Nanobody variants against LYR motif-containing protein 2

The target is LYR motif-containing protein 2, with this sequence: MAASRLPPTALTLKQFLRRQQVLQLYRKILQAIRRVPNEADRHYLRDWAREEFKRNKNATHEDAIMMMITQGNLQLQELERTLNLAQT

The starting binder is a nanobody, with this sequence: EVQLVESGGGLVQPGGSLRLSCAASGFLFAIKAMSWVRQAPGKGLEWVATISILSSRIDYVDSVQGRFTISRDNAKKSLYLQMNSLRAEDTAVYYCARQAKPSSRSVDDIDKRGQGTLVTVSS

Co-folded model of the target and the binder:
Amino acid sequence: MAASRLPPTALTLKQFLRRQQVLQLYRKILQAIRRVPNEADRHYLRDWAREEFKRNKNATHEDAIMMMITQGNLQLQELERTLNLAQT
Amino acid sequence: EVQLVESGGGLVQPGGSLRLSCAASGFLFAIKAMSWVRQAPGKGLEWVATISILSSRIDYVDSVQGRFTISRDNAKKSLYLQMNSLRAEDTAVYYCARQAKPSSRSVDDIDKRGQGTLVTVSS
């Protein structure tokens, strides 16, 4: 530890963590979609999820990525709530 | 049976406001992209706005951008259109519509619509 300043890896680590958050969110959404009994509805939802993920992959500004993660978590919560109600 | 029932139309003066509602039943509302479309007297069907599933994306036709707000309440299975700063050109029958594709912003992919609610903007 000879350097007296913060290493550049702090920025790289932040980028890595955000990418992992986006990937984990996408996996959770796909898992929730598997619970949908109708195949046509599953296909519809997977198409939606793919388009949302593509938008995240193309995002370049950190504030936009953070907004996408926040919106994605709200979307996951709403999807899970909807699926729980449909199962009753 | 899939049903979409619009309400909230009426007569209003230019510059006025109306809020349209749509009650949905017979399908998993929250997982469908929903649109408002309209038909002016003697004209074809025009796409107005789409709200994606889970409200993930909202789009408007240019002529209503900034004046209309689409929203949804998935728990109530309801779709809304808040129409502000209304103009005579907004006079039409407004239809609540379900989109066959999650990203559609057109009238071409509508797989269900209601009977409509008339909005008349006149002095």
């Amino acid at each position: 530890m000879a350097a007296s300043r913060l290493p550049p890896t702090a920025l790289t680590l932040k980028q890595f963590l955000r990418r992992q958050q986006v990937l984990q969110l996408y996996r959770k959404i796909l898992q929730a979609i598997r619970r949908v009994p109708n195949e046509a509805d599953r296909h519809y939802l997977r198409d939606w999820a793919r388009e949302e993920f593509k938008r995240n992959k193309n995002a370049t500004h950190e504030d936009a990525i953070m907004m996408m993660i926040t919106q994605g978590n709200l979307q996951l919560q709403e999807l899970e709530r909807t699926l729980n109600l449909a199962q009753t | 049976e899939v049903q979409l029932v619009e309400s909230g139309g009426g007569l209003v003066q230019p510059g006025g406001s109306l809020r349209l509602s749509c009650a949905a039943s017979g399908f998993l509302f929250a997982i469908k992209a929903m649109s408002w479309v309209r038909q002016a007297p003697g004209k074809g069907l025009e796409w107005v706005a789409t709200i994606s599933i889970l409200s993930s994306r909202i789009d408007y036709v240019d002529s209503v951008q900034g004046r209309f707000t689409i929203s949804r309440d998935n728990a109530k299975k309801s779709l809304y259109l808040q129409m502000n700063s209304l103009r005579a050109e907004d006079t039409a029958v407004y239809y609540c519509a379900r989109q066959a594709k999650p990203s559609s912003r057109s009238v071409d992919d509508i797989d269900k619509r209601g009977q409509g609610t008339l909005v008349t903007v006149s002095s």

The site is largely helical. One stretch of the target presents Asp41, Tyr44, Leu45, Asp47, Trp48 and Glu52, and another presents Gln75, Glu78, Leu79 and Thr82, so aromatic and aliphatic side chains lie among acidic ones. Residues are numbered sequentially along each chain, without an antibody numbering scheme.

All structures and binding effects here come from computation rather than measurement. Each design is built from, and compared with, the best one so far, called the template.

What happens with histidine in place of Lys32 in CDR1 and alanine in place of Pro102 in CDR3? The lysine forms a salt bridge with target Asp41 and leans on Tyr44, while the proline rests against target Tyr44, Asp47 and Trp48. The pair is computed to be unfavorable. No reliable pose emerges, and this design alone cannot show which mutation is responsible.

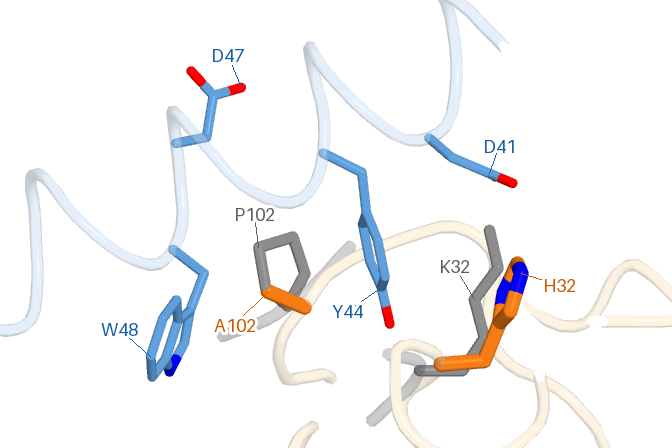
Histidine in place of Lys32 and alanine in place of Pro102, with old side chains gray, new ones orange, and target Asp41, Tyr44, Asp47 and Trp48 blue. Each close-up shows one of several predicted models, with close polar atoms joined by dashes; some don't hold up in repeat predictions, and the text doesn't count them.

What about isoleucine in place of Leu28 in CDR1, with glycine in place of Ser52 in CDR2? The leucine grazes target Asp41 and Ala86, and the serine grazes target Trp48. This is a predicted gain, and it becomes the template. Ile28 brushes target Asp41 and Thr82, Gly52 has no lasting contact, and binder Ser56 loses its hydrogen bond to target Trp48. These contacts do not explain the improvement.

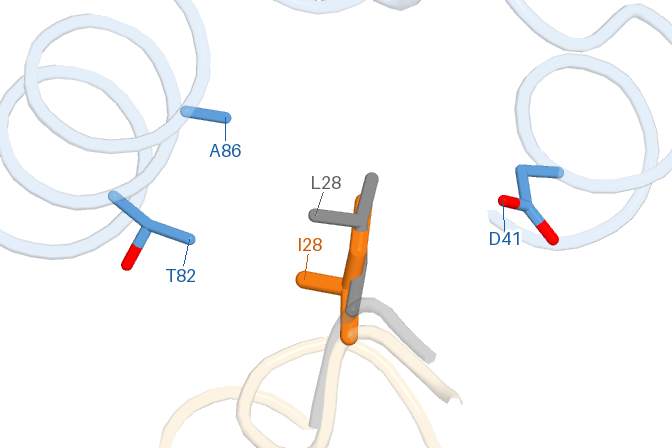
Isoleucine in place of Leu28, with target Asp41, Thr82 and Ala86.

How does the binder fare with aspartate in place of both Leu54 in CDR2 and Ser103 in CDR3? The leucine nestles among target Trp48, Gln75, Glu78 and Leu79, whereas the serine only just reaches target Glu51. The design is predicted to diminish binding sharply and cannot be placed with confidence. A charge in a largely nonpolar niche is probably costly, though either aspartate could also be repelled by a nearby target glutamate.

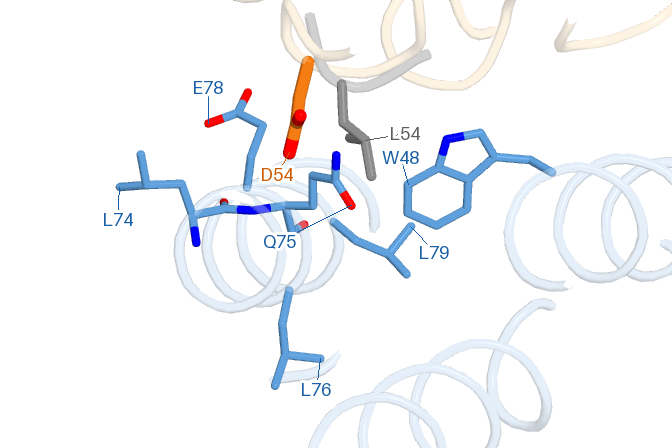
Aspartate in place of Leu54, with target Trp48, Gln75, Glu78 and Leu79.

What does arginine do in place of Ser56, a CDR2 residue in light contact with target Trp48, Gln71 and Gln75? The result is a large predicted loss. There is no dependable pose to inspect, but a long, charged side chain may not fit where the small serine sits.

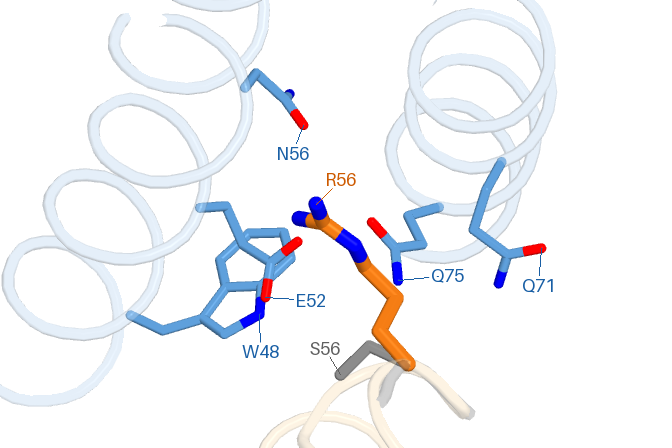
Arginine in place of Ser56, laid onto the template's pose, with target Trp48, Glu52, Gln71 and Gln75.

And phenylalanine in place of Ala100, which skims target Tyr44 from CDR3? This design is inferior by the score. The ring makes only marginal contact with that tyrosine, although binder Ile53 now leans on it. The added bulk apparently finds little useful surface to cover.

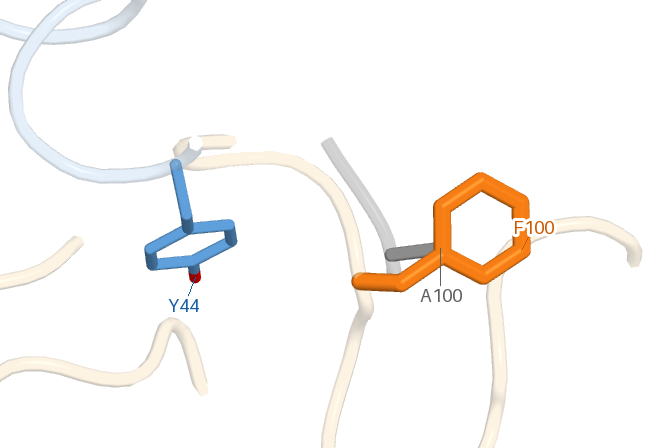
Phenylalanine in place of Ala100, with target Tyr44.

What follows from leucine in place of Ile31 in CDR1 and tyrosine in place of Ser55 in CDR2? The isoleucine lies against target Asp41 and Leu45, and the serine grazes target Gln71. The pair is predicted to boost binding, and both mutations enter the template. Leu31 meets target Leu45 and Thr82, while Tyr55 spreads over target Leu74, Gln75 and Glu78 and makes a backbone hydrogen bond with Gln71.

Nearby, binder Leu54 gains a backbone hydrogen bond with target Gln75 and binder Ser56 regains its bond to target Trp48, though framework Asn74 loses one to target Glu78. Broader coverage of the helix may be the benefit, but neither mutation can be credited alone.

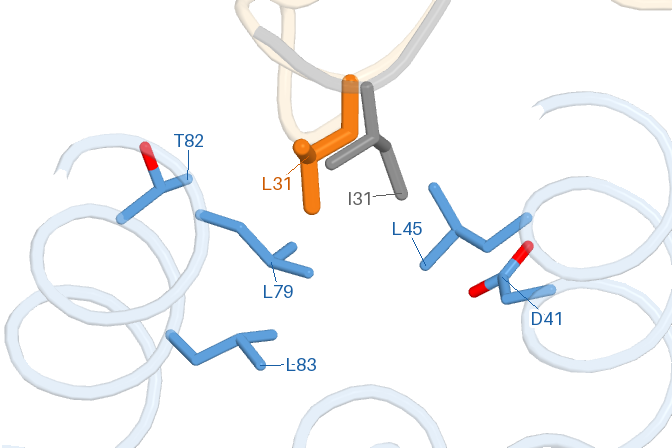
Leucine in place of Ile31, with target Asp41, Leu45, Leu79 and Thr82.

What if tyrosine stands in place of Leu31, together with phenylalanine in place of Ala100? The leucine contacts target Leu45 and Thr82, and the alanine skims target Tyr44. The combination is computed to be strongly unfavorable. Tyr31 adds contacts with target Val36 and Asp41, Phe100 stays peripheral, and binder Tyr55 slips off target Gln75. The phenylalanine alone costs less on the earlier template, so crowding at position 31 may add to the penalty.

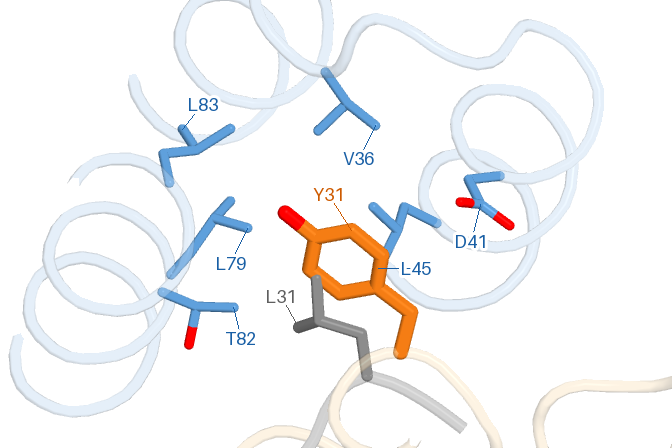
Tyrosine in place of Leu31, with target Val36, Asp41, Leu45 and Thr82.

How do lysine in place of Ala30 in CDR1 and aspartate in place of Pro102 compare with the template? The alanine brushes target Thr82, and the proline sits against target Tyr44, Asp47 and Trp48. The design is far inferior by the score. Lys30 forms a salt bridge with target Glu78 and a hydrogen bond with Thr82, but approaches the target's positive Arg81. Asp102 lies near the target's negative Glu52, and binder Gln99 loses its backbone hydrogen bond with target Tyr44. Repulsion between like charges may outweigh the new bonds.

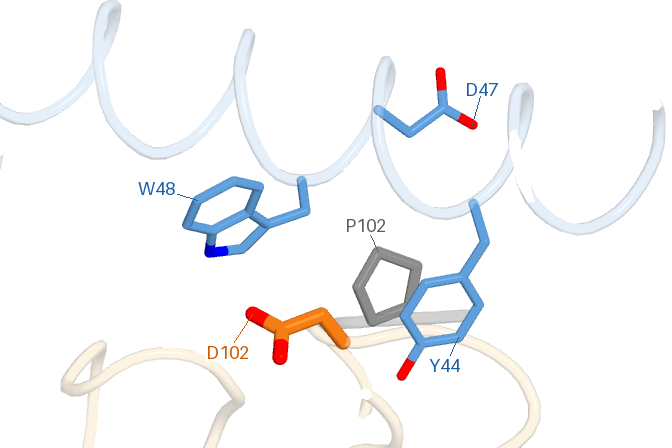
Aspartate in place of Pro102, with target Tyr44, Asp47 and Trp48.

What comes of tyrosine in place of Ala30, given the alanine's faint contact with target Thr82? The mutation is a predicted loss. The ring does settle against that threonine, so the contacts offer no clear explanation.

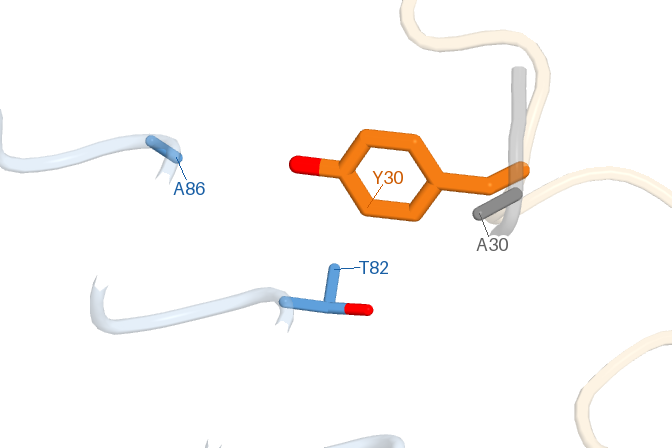
Tyrosine in place of Ala30, with target Thr82 and Ala86.

What about phenylalanine in place of Ser56 and glutamate in place of Pro102? In this template the serine hydrogen-bonds to target Trp48 and Glu52, and the proline meets target Tyr44, Asp47 and Trp48. The pair is predicted to diminish binding greatly, and its pose is uncertain. Removing the serine hydroxyl and bringing an acid toward target Asp47 are both plausible causes.

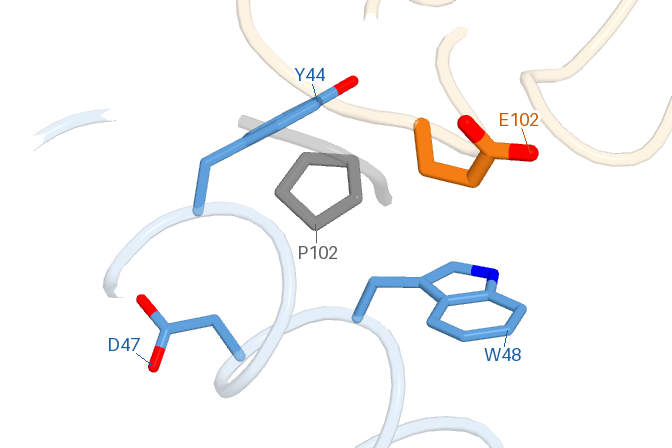
Glutamate in place of Pro102, with target Tyr44, Asp47 and Trp48.

What is the effect of proline in place of Ile53, the CDR2 residue resting on target Trp48? It is a large predicted gain, and this design becomes the template. Pro53 contacts target Leu45 as well as Trp48. Binder Ala30 settles onto target Thr82, binder Ser56 onto target Trp48, and framework Asn74 recovers its hydrogen bond to target Glu78.

In exchange, binder Leu54 and Tyr55 give up their backbone hydrogen bonds to the target, and the tyrosine leaves target Leu74. Because proline restricts the backbone, it may hold CDR2 in a shape that suits this nonpolar patch.

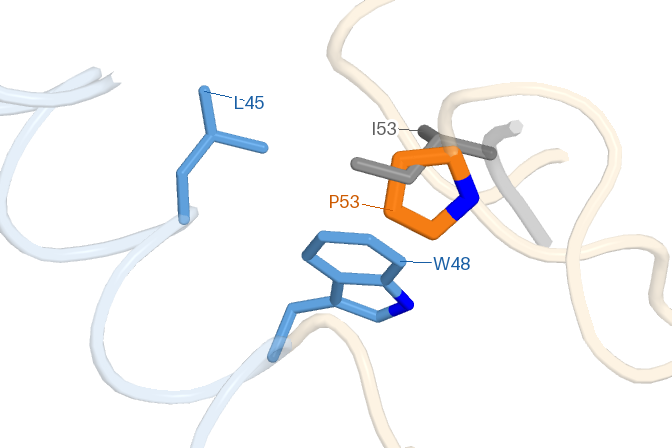
Proline in place of Ile53, with target Leu45 and Trp48.

How does isoleucine fare in place of Leu54, which lies among target Trp48, Gln75, Glu78 and Leu79? It is computed to be highly unfavorable. Ile54 has the same partners, but binder Pro53 loses contact with target Leu45. Branching closer to the backbone probably changes how the loop sits, even though size and hydrophobicity are preserved.

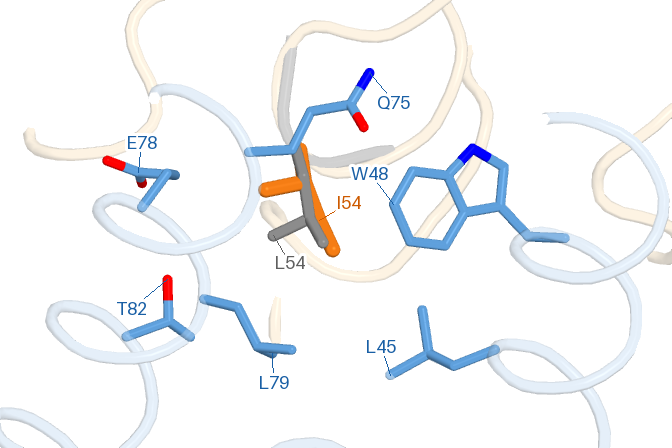
Isoleucine in place of Leu54, with target Leu45, Trp48, Gln75, Glu78 and Leu79.

And phenylalanine in place of Leu54, in that same niche? This design is far inferior by the score. The ring keeps the leucine's partners and reaches target Leu45, but binder Leu31 comes off target Thr82 and framework Asn74 no longer lies against target Glu78. The larger side chain may lever other parts of the binder away.

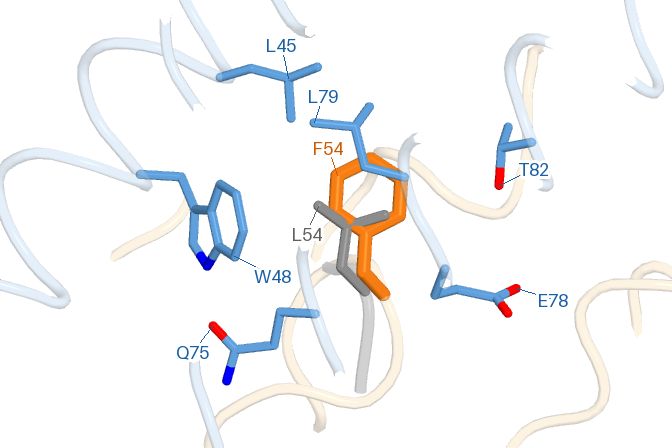
Phenylalanine in place of Leu54, with target Leu45, Trp48, Glu78, Leu79 and Thr82.

What does histidine in place of Lys32 do on its own, where the lysine pairs with target Asp41 and leans on Tyr44? Predicted binding is essentially unchanged, and the template keeps lysine. His32 hydrogen-bonds to the aspartate and still lies against the tyrosine, so a polar partner seems sufficient here. This points to Ala102 as the likelier problem in the first design, although the templates differ.

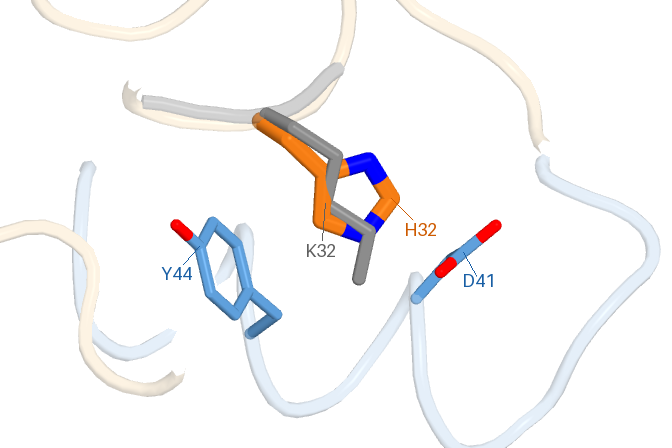
Histidine in place of Lys32, with target Asp41 and Tyr44.

What happens with lysine in place of Leu31 and proline in place of Lys32? The leucine now touches target Asp41, Leu45 and Thr82, and Lys32 engages target Asp41 and Tyr44. The outcome is a heavy predicted loss, with no trustworthy pose. A charge may sit poorly against target Leu45, and proline, which cannot donate a hydrogen bond to the aspartate, may also distort CDR1.

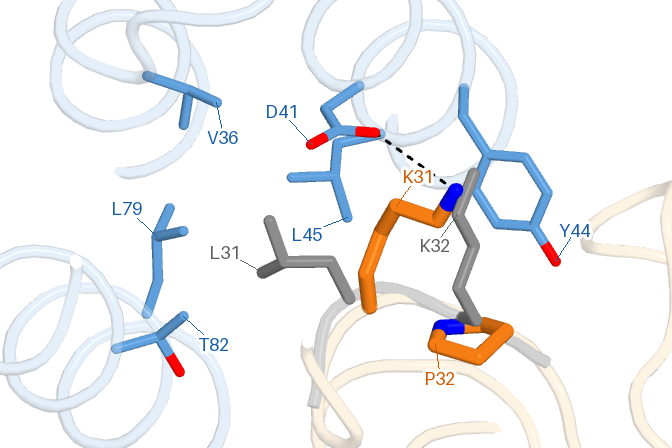
Lysine in place of Leu31 and proline in place of Lys32, with target Asp41, Tyr44, Leu45 and Thr82.

What about aspartate in place of Leu31, with methionine in place of Ala33 in CDR1? The leucine spans target Asp41, Leu45 and Thr82, and the alanine makes a backbone hydrogen bond with target Tyr44. The pair is predicted to diminish binding substantially. Met33 keeps the backbone bond, while Asp31 still touches target Leu45 but loses Thr82 and lies close to the like charge of Asp41. Repulsion is a likely contributor, though a cost from the methionine cannot be excluded.

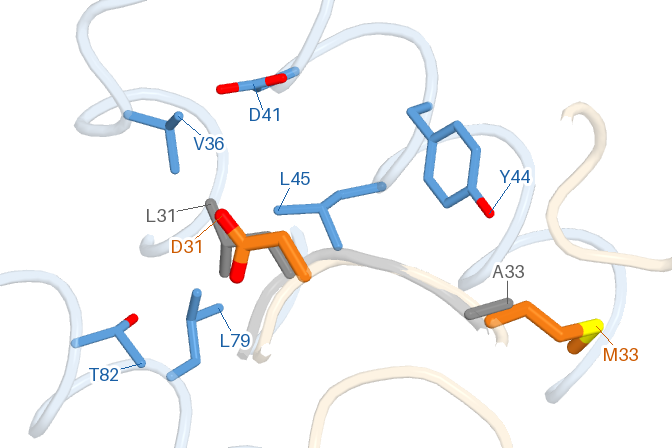
Aspartate in place of Leu31 and methionine in place of Ala33, with target Asp41, Tyr44, Leu45 and Thr82.

How does CDR3 respond to methionine in place of Gln99 and isoleucine in place of Pro102? The glutamine makes a backbone hydrogen bond with target Tyr44, and the proline contacts target Tyr44, Asp47 and Trp48. The design is computed to be very unfavorable. Met99 retains the bond, and Ile102 keeps both aromatic partners but loses the aspartate. Proline's compact, rigid ring may matter here, but the two mutations are not separated.

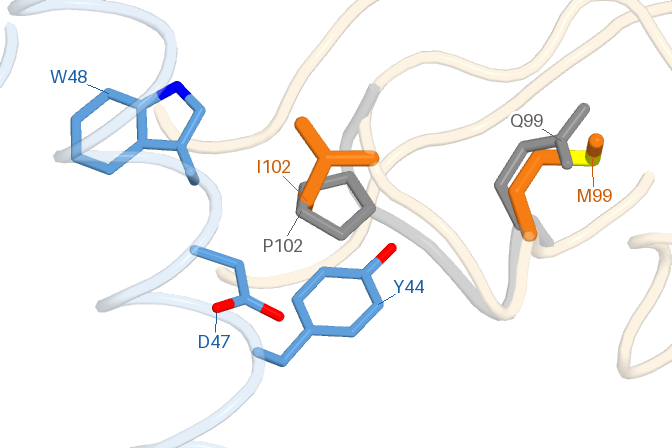
Methionine in place of Gln99 and isoleucine in place of Pro102, with target Tyr44, Asp47 and Trp48.

What does valine do in place of Ser56, which now hydrogen-bonds to target Trp48 and fits against both it and Gln75? It brings a large predicted loss. Val56 touches target Gln71 and Gln75 but leaves Trp48, and binder Pro53 parts from target Leu45. A new salt bridge between binder Arg57 and target Glu52 does not compensate. Serine's small size and hydroxyl probably help CDR2 sit close to the tryptophan.

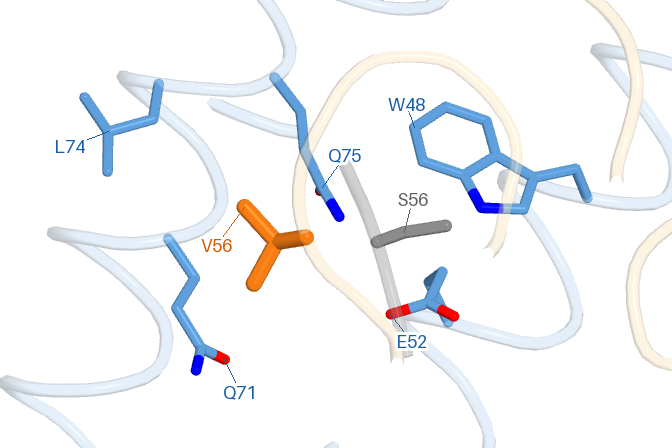
Valine in place of Ser56, with target Trp48, Glu52, Gln71 and Gln75.

The best design overall is the one that introduces Pro53, and it is far superior to the start by the score. It carries Ile28, Leu31, Gly52, Pro53 and Tyr55, and its interface is predicted with confidence.

Its sequence is: EVQLVESGGGLVQPGGSLRLSCAASGFIFALKAMSWVRQAPGKGLEWVATIGPLYSRIDYVDSVQGRFTISRDNAKKSLYLQMNSLRAEDTAVYYCARQAKPSSRSVDDIDKRGQGTLVTVSS

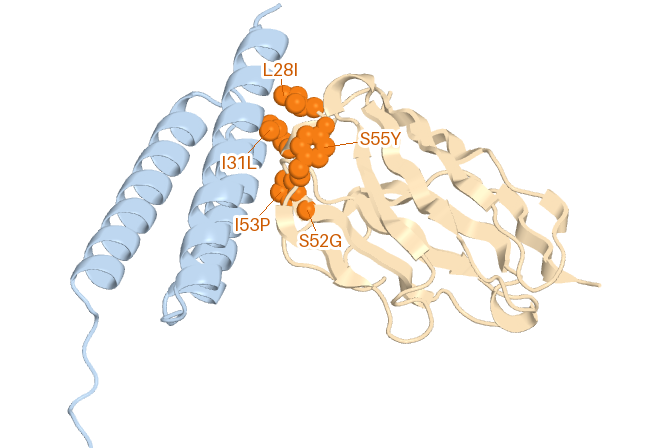
The whole final complex, with the target pale blue, the binder pale orange, and side chains that differ from the start as orange spheres.

What, then, does this target want from a binder? The predictions favor a close fit around its Tyr44, Leu45 and Trp48. In CDR2, that means proline at position 53, leucine at 54 and a small, hydrogen-bonding serine at 56. Binder Tyr55 and framework Asn74 extend the interface to target Glu78. In CDR1, they favor a medium aliphatic residue at 31 and, at 32, a partner for target Asp41 such as lysine or histidine. Binder Ala33 and Gln99 hold target Tyr44 through backbone hydrogen bonds, and binder Pro102 lies against both target aromatic rings. The preferences at binder positions 31, 55 and 102 are less certain because they rest on paired mutations.

The predictions disfavor acidic residues near the target's own acids, aromatic rings at binder positions 30 and 100, larger side chains at 56, and even similar hydrophobic replacements at 54. An added contact or salt bridge is no assurance of a predicted gain, especially when it disturbs the fit elsewhere.